# Designing an antibody against a Pseudomonas C-type lysozyme inhibitor domain-containing protein

Target: MKGLLALVALAALGGCSSMSSPQQNDPWNRWVCDSNAEVHWRYIDSAQKEVDVRLNQSDQVFRLKAEPGAASGTLYSNNVLAFVNKGSEGLIYWDATNDLIGRGCKAR

Starting antibody Fv, numbered sequentially along each chain: VH: QVQLVQSGAEVKKPGASVKVSCKASGYTFRIRIMNWVRQAPGQGLEWMGNILVIVGETNYNEKFKNRVTMTRDTSTSTVYMELSSLRSEDTAVYYCARDYRRRFAYWGQGTLVTVSS VL: DIVMTQSPDSLAVSLGERATINCKSSQSLLDSINDINLLTWYQQKPGQPPKLLIYWASTRASGVPDRFSGSGSGTDFTLTISSLQAEDVAVYYCQNDYSDPYTFGGGTKVEIK

Predicted complex (target, then binder):
């Protein structure tokens, strides 16, 4: 099939994967909380098991996993940072210290 | 050792309100969500609602939503459950229970509320 | 609301024999994101709060003896006490931890025969 030859040709170019970067071109959702904190987040996978989160102007990325019980909203945590996605709004806090970062976080 | 210590037993008349407290004692430990569960004498367990402690957001069982209020005081590590317009069928032991990752591993000792005329 | 139905309402079991308690939910309790069944079992003795036995359908809580085990998935769950001891005389409850209201089963009273 011609499709297999096309895939081999792309692999033969080698540099294409390094040129495209290992980073995904996934769009970030930008949410702003009542505290003016900025939460940039995106799903990692189609099953919504994980999210990436960045805070404010920081380049630090937190990878968070969904905790059980996602019926009415999903809590994502890595035991340091917690992000609750309620669909149209969210909550973000330091899970390790129980310190609120922001509530009422929405697309702005 | 962590304990959940509830306020003492109360006797109320129909139409009154009761406010039960639940304090984490021993040493500081993280509580995300506190649940309230009641048990009428000789009966099973009934979930009333919960509170997300960090922000005070509540989620009530529809059966109680017009009569129950849950609050917290973060400075004292205490949560409260208030039930208004009491009736005889509200006679029960009221428990607080700590939720962590859908597990109720820690329960208060229970607070008996008796509603009698 | 998810209805939780326990059976039997009570059972009498000889010391050292197997006790089996069934719990059925009106809806699946499977969290497909985490591949975990959100069903919890409690033991309650008179005058005491409930004690956590099993969470996530089959995971034994800390300090709970090996004779207690949980099984099942979706809507059908079982608590098994493989060799009943005198201290196991109690009422046992299952609970839906999947969605609010987080409803409980009606309880099963276990007695020594």
């Amino acid at each position: 099939m011609k499709g297999l030859l096309a895939l081999v040709a792309l692999a033969a170019l080698g540099g294409c994967s390094s040129m495209s970067s290992p980073q995904q071109n996934d769009p970030w959702n930008r949410w702003v909380c009542d505290s003016n904190a900025e939460v940039h987040w995106r799903y990692i996978d189609s099953a919504q098991k994980e999210v990436d989160v960045r805070l404010n102007q920081s380049d630090q990325v937190f990878r968070l996993k969904a905790e059980p019980g996602a019926a009415s909203g999903t809590l994502y945590s890595n035991n340091v940072l917690a992000f609750v996605n309620k669909g149209s709004e969210g909550l973000i806090y330091w899970d390790a210290t129980n310190d609120l970062i922001g509530r009422g976080c929405k697309a702005r | 050792q962590v304990q959940l210590v509830q306020s003492g037993a109360e006797v109320k008349k129909p139409g009154a309100s009761v406010k039960v407290s639940c304090k984490a004692s021993g040493y500081t430990f993280r509580i995300r969500i506190m649940n309230w569960v009641r048990q009428a004498p000789g009966q099973g367990l009934e979930w009333m609602g919960n509170i997300l402690v960090i922000v005070g957001e509540t989620n009530y069982n529809e059966k109680f939503k017009n009569r129950v209020t849950m609050t917290r005081d973060t400075s004292t590590s205490t949560v409260y459950m208030e039930l208004s317009s009491l009736r005889s069928e509200d006679t029960a032991v009221y428990y607080c229970a700590r939720d962590y990752r859908r597990r109720f591993a820690y329960w208060g000792q229970g607070t008996l509320v008796t509603v009698s005329s | 609301d998810i209805v939780m139905t326990q059976s039997p309402d009570s059972l009498a079991v000889s010391l050292g024999e197997r006790a089996t308690i069934n719990c059925k939910s009106s809806q699946s309790l499977l969290d497909s994101i985490n591949d975990i069944n959100l069903l919890t079992w409690y033991q309650q003795k008179p005058g005491q709060p409930p004690k956590l036995l099993i969470y996530w359908a089959s995971t034994r809580a800390s300090g709970v003896p090996d004779r207690f085990s949980g099984s099942g998935s979706g809507t059908d769950f079982t608590l098994t006490i493989s060799s009943l001891q005198a201290e196991d005389v109690a009422v046992y409850y299952c609970q839906n931890d999947y969605s609010d209201p987080y409803t409980f089963g009606g309880g099963t009273k276990v007695e020594i025969k």

All structures and effects on binding are computed estimates, untested by experiment.

## VH V55D

V55, in CDR-H2, packs against target L91, L100 and R103. Is the aspartate variant predicted to bind more weakly or more strongly?

Result: Much more weakly, most likely. No reliable complex emerges, plausibly because a charge is costly to bury against two leucines.

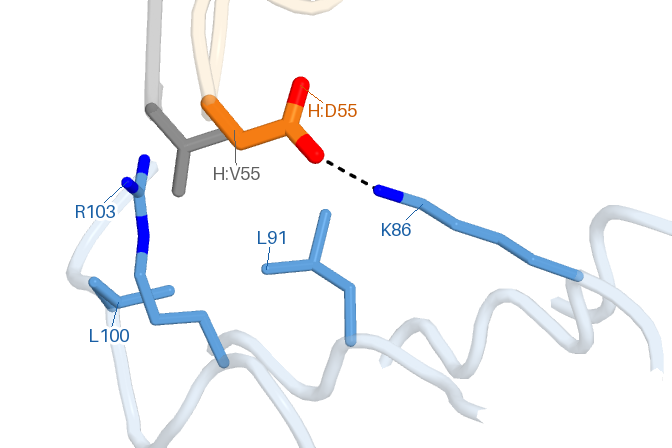
VH V55D near target L91, L100 and R103, with the old side chain gray, the new one orange and target residues blue. Here and below, any dashes link polar atoms that lie close in one sampled model; some don't hold up in repeat predictions, and the text doesn't count them.

## VH R30T/I54V/V55I and VL Y98L

VH R30 forms a salt bridge with target D95, I54 and V55 cover the patch around target L100, and VL Y98 grazes the target. Do these replacements compromise recognition?

Result: Yes, severely, the prediction says. Without a dependable pose, no single replacement can be blamed.

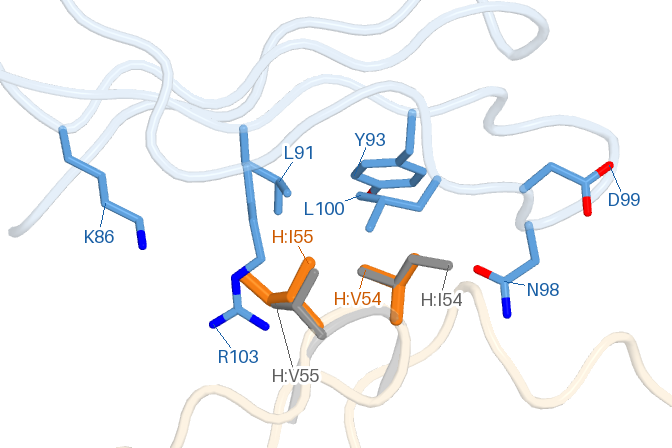
VH I54V/V55I overlaid on the earlier pose, near target Y93 and L100.

## VH R101S and VL N34D/Y98N/S99P

VH R101 pairs with target E67, whose backbone hydrogen-bonds to VL N34; VL Y98 and S99 make little or no contact. Is predicted binding preserved, improved or reduced?

Result: Greatly reduced, as modeled. Placement is uncertain, but removing a positive charge and adding a negative one near target E67 may be unfavorable.

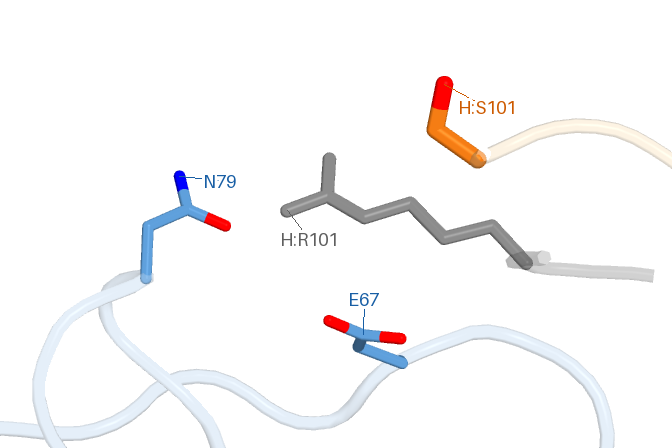
VH R101S overlaid on the earlier pose, near target E67 and N79.

## VL D97L

D97, in CDR-L3, has no consistent target contact. What is the outcome of placing leucine here?

Result: A predicted improvement, making this the working design. Leucine has no consistent contact either, while VL I36 takes over from L38 against target P68. The effect may be indirect; the contacts do not explain it.

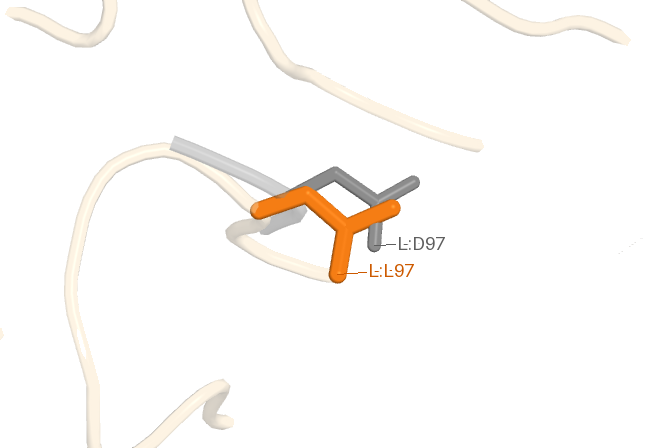
VL D97L, with no target residue close enough to draw.

## VH Y100V and VL I33T/N34G/L38M

VL I33 rests on target K49 and N34 bonds to the target E67 backbone, while VH Y100 and VL L38 touch only lightly. Would a colleague be right that predicted binding is poorer?

Result: Yes, far poorer is predicted. VL M38 packs on target P68 and G69, and VL D35 pairs with target K49, but VL positions 31 and 34 lose their hydrogen bonds. Glycine may also loosen CDR-L1.

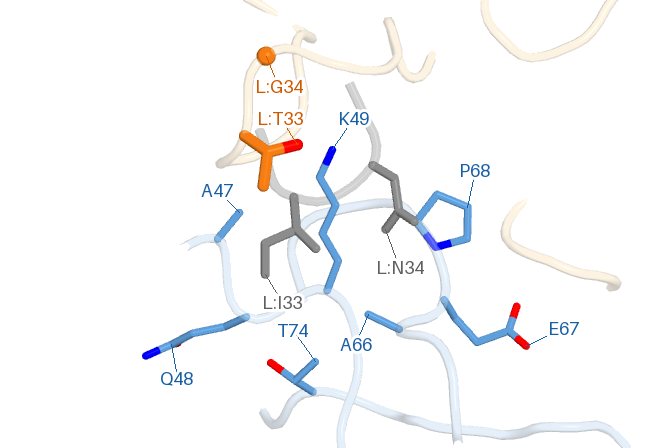
VL I33T/N34G near target K49, E67 and P68.

## VL D31W/N34R

D31 and N34 hydrogen-bond to the backbone of target G69 and E67, respectively. Is the variant expected to bind more weakly or more strongly?

Result: Much more weakly, by prediction. W31 packs along target A66 to P68, but R34 approaches the like-charged target K65. The pose shifts and VH R32 loses target E67 and L75, so the new packing probably costs better contacts.

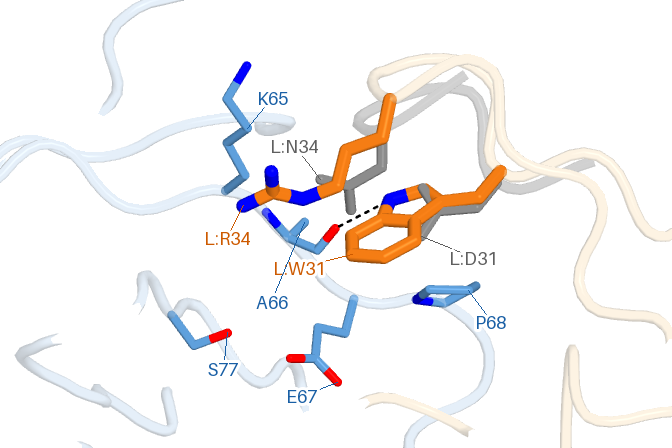
VL D31W/N34R near target K65 to P68, with the old binder overlaid on the new pose.

## VH V55T and VL N34K

VH V55 sits against the target's leucines, and VL N34 bonds to its E67 backbone. Does this pair compromise recognition?

Result: Yes, heavily, in the model. No trustworthy pose is found. Either a hydroxyl against the leucines or a lysine near target K65 could be responsible.

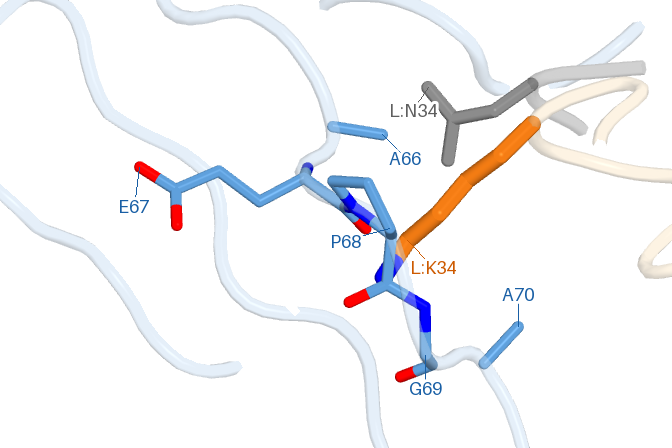
VL N34K overlaid on the earlier pose, near target A66 to A70.

## VH R102Y and VL Y98L

VH R102 lies against target P68 and G69, while VL Y98 brushes target A71. Is modeled binding preserved, improved or reduced?

Result: Sharply reduced, the computation suggests. The pose is unreliable; a rigid ring at VH 102 might crowd the target loop, though that replacement is not isolated.

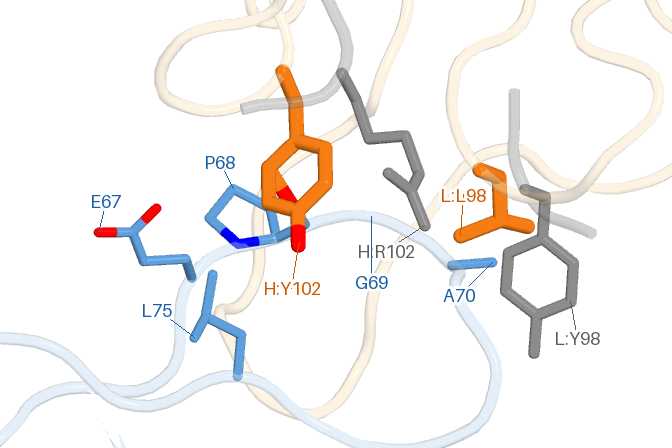
VH R102Y and VL Y98L, with target E67 to A70 and L75.

## VL I33L

I33, in CDR-L1, packs against target K49. What does leucine do to computed binding?

Result: No meaningful shift is predicted, and I33 stays. Leucine keeps that contact and adds target A66, suggesting that either hydrophobic shape fits.

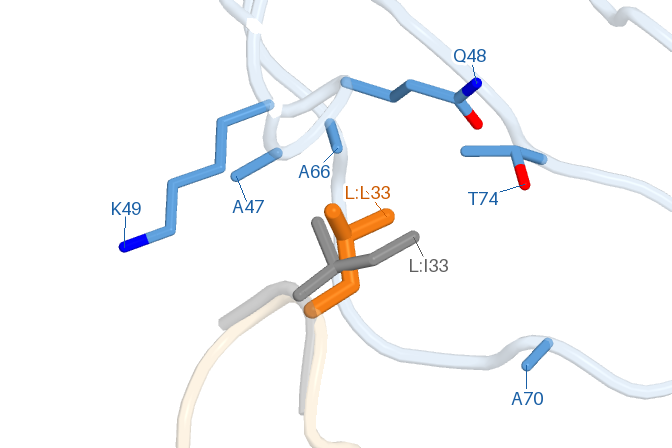
VL I33L near target K49 and A66.

## VH R30K

R30, in CDR-H1, packs against target D95 and forms a salt bridge with it. Is a colleague right that the lysine variant is predicted to bind more poorly?

Result: No, predicted binding is comparable, and R30 stays. Lysine bonds to the target D95 backbone instead, so this salt bridge appears dispensable.

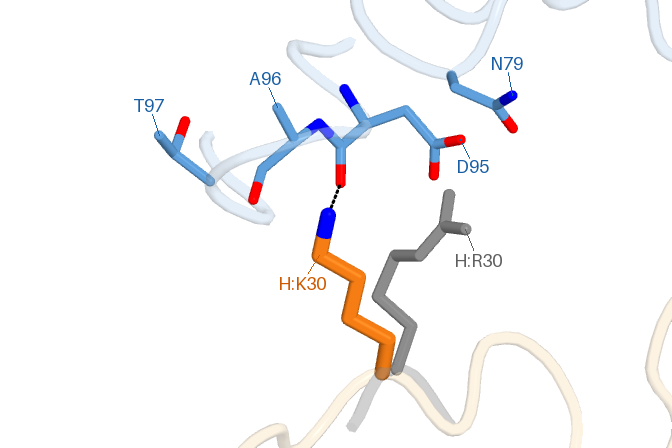
VH R30K near target N79 and D95.

## VH R32Q

R32, also in CDR-H1, bridges target E67 and D95 and packs on target L75. Is the glutamine variant predicted to bind more weakly or more strongly?

Result: Far more weakly, most likely. Only a hydrogen bond to target D95 remains. Arginine's charge and reach probably let it hold both acids at once.

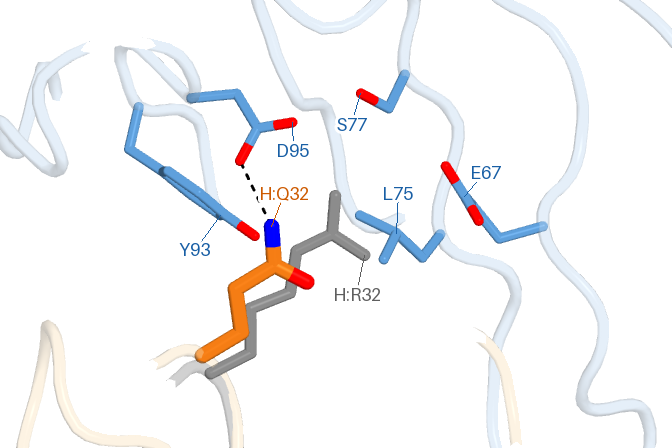
VH R32Q near target E67, L75 and D95.

## VH V55W

V55 contacts target L91 and L100, and its backbone bonds to target R103. Does tryptophan compromise recognition?

Result: Yes, a large loss is predicted. No convincing complex forms, perhaps because the ring is too bulky for this site.

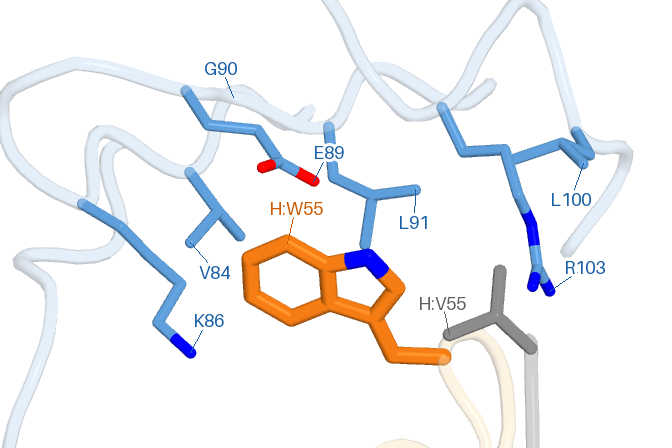
VH V55W near target L91, L100 and R103.

## VH V55I/R102A

V55 occupies the leucine patch, and R102, in CDR-H3, rests on target P68 and G69. Is predicted binding preserved, improved or reduced?

Result: Improved, as computed, and both replacements join VL D97L in the working design. I55 keeps valine's contacts, A102 just skims the loop, and VH I33 gains target A71. Isoleucine may fill the patch better, or alanine may ease crowding; their effects cannot be separated.

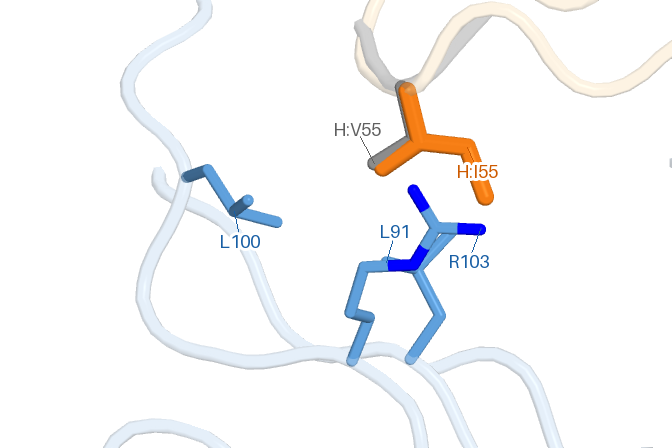
VH V55I against target L91, L100 and R103.

## VH R32Y/I55E/R101F and VL D31M

Both VH arginines pair with target E67, VH I55 covers the leucines, and VL D31 now grazes target P68. What is the modeled binding outcome?

Result: A steep predicted reduction, with no credible pose. Losing both partners of target E67 while putting charge against the leucines offers several likely causes.

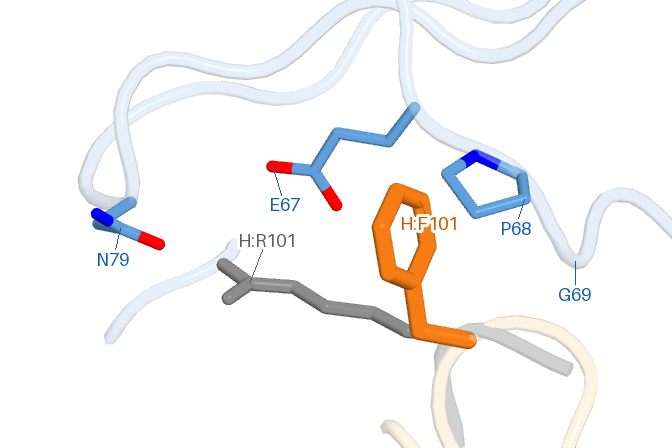
VH R101F overlaid on the earlier pose, near target E67 and N79.

## VH R101Y/A102V and VL N34E/D100T

VH R101 contacts target E67 and N79, and VL N34 lies along target A66 to P68; VH A102 and VL D100 make slight contact. A colleague thinks predicted binding will be poorer: is that so?

Result: Yes, the model predicts much poorer. The pose is doubtful, but target E67 would again lose an arginine and gain an acidic neighbor.

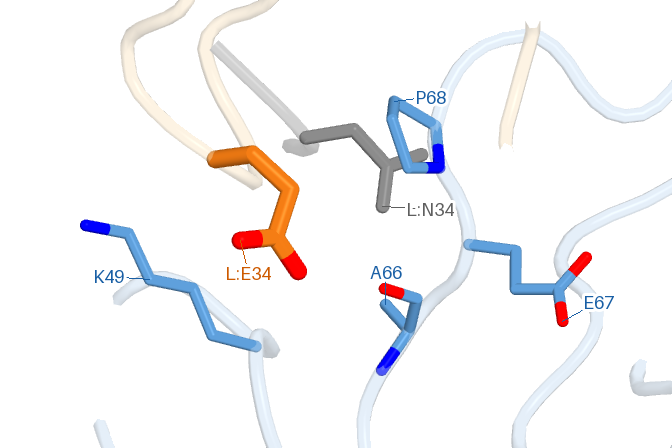
VL N34E near target K49 and A66 to P68.

## VL N34V

N34 packs along target A66 to P68 and bonds to the E67 backbone. Is the valine variant expected to bind more weakly or more strongly?

Result: Probably neither; the two are predicted to be roughly equal, and N34 stays. Valine keeps the packing without the hydrogen bond, suggesting that a compact, neutral side chain suffices.

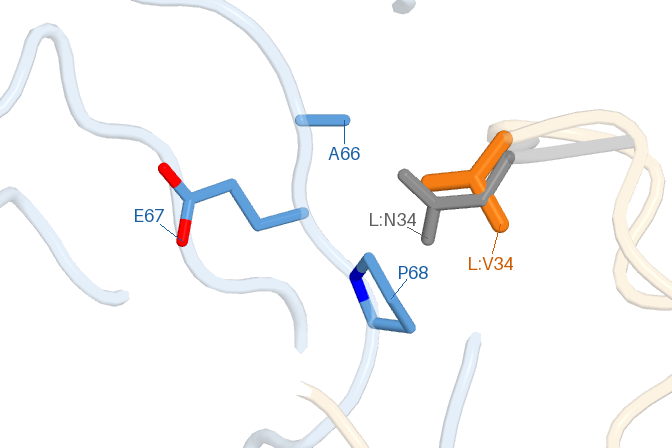
VL N34V against target A66, E67 and P68.

## VH R30T/I54V and VL D35E/Y98L

VH R30 contacts target N79 and D95, and VH I54 covers target Y93 and N98 to L100. VL D35 pairs with target K49, while VL Y98 has no consistent contact. Do these replacements compromise recognition?

Result: No, predicted recognition improves, and all four are kept. VH T30 packs on target N98, which also bonds to the VH I31 backbone. VH V54 keeps all but target D99, and the longer VL E35 adds packing to its salt bridge, though VH I55 loses its backbone bond.

Three of these replacements fared badly earlier alongside VH V55I. The design now also carries VH R102A and VL D35E/D97L, so context evidently matters.

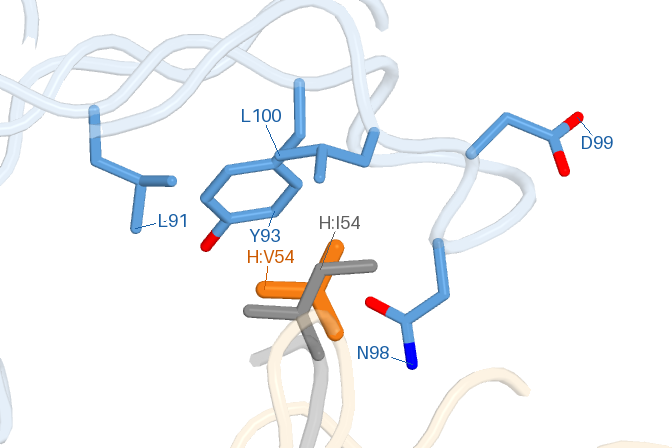
VH I54V near target Y93, N98 and L100.

## What the predictions favor

The best design carries VH R30T/I54V/V55I/R102A and VL D35E/D97L/Y98L, and is predicted to bind far better than the start, with a confidently modeled interface.

Final sequence: VH: QVQLVQSGAEVKKPGASVKVSCKASGYTFTIRIMNWVRQAPGQGLEWMGNILVVIGETNYNEKFKNRVTMTRDTSTSTVYMELSSLRSEDTAVYYCARDYRARFAYWGQGTLVTVSS VL: DIVMTQSPDSLAVSLGERATINCKSSQSLLDSINEINLLTWYQQKPGQPPKLLIYWASTRASGVPDRFSGSGSGTDFTLTISSLQAEDVAVYYCQNLLSDPYTFGGGTKVEIK

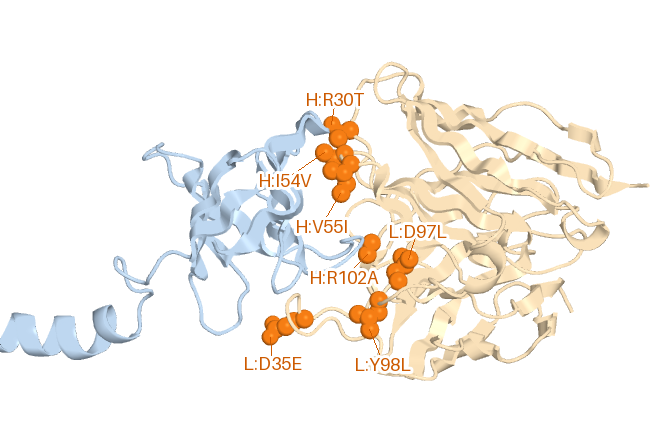
The final complex, with the target pale blue, the binder pale orange and changed side chains as orange spheres.

The predictions favor arginine at VH 32, spanning target E67 and D95, and, less directly, at VH 101. VH 54 and 55 suit valine or isoleucine against target Y93, L91 and L100. Acids at VH 57 and VL 35 meet target K86 and K49.

Around target P68, the favored design uses a small VH 102, a compact neutral VL 34, and hydrophobic VL I36, L38 and W56. VH 30 can do without its charge, and leucine is favored at VL 97 despite making no consistent contact.

The clearest things to avoid are aspartate or tryptophan at VH 55 and the loss of VH R32. Charge at VL 34 and replacement of VH R101 also look unfavorable, although both were tried only alongside other changes.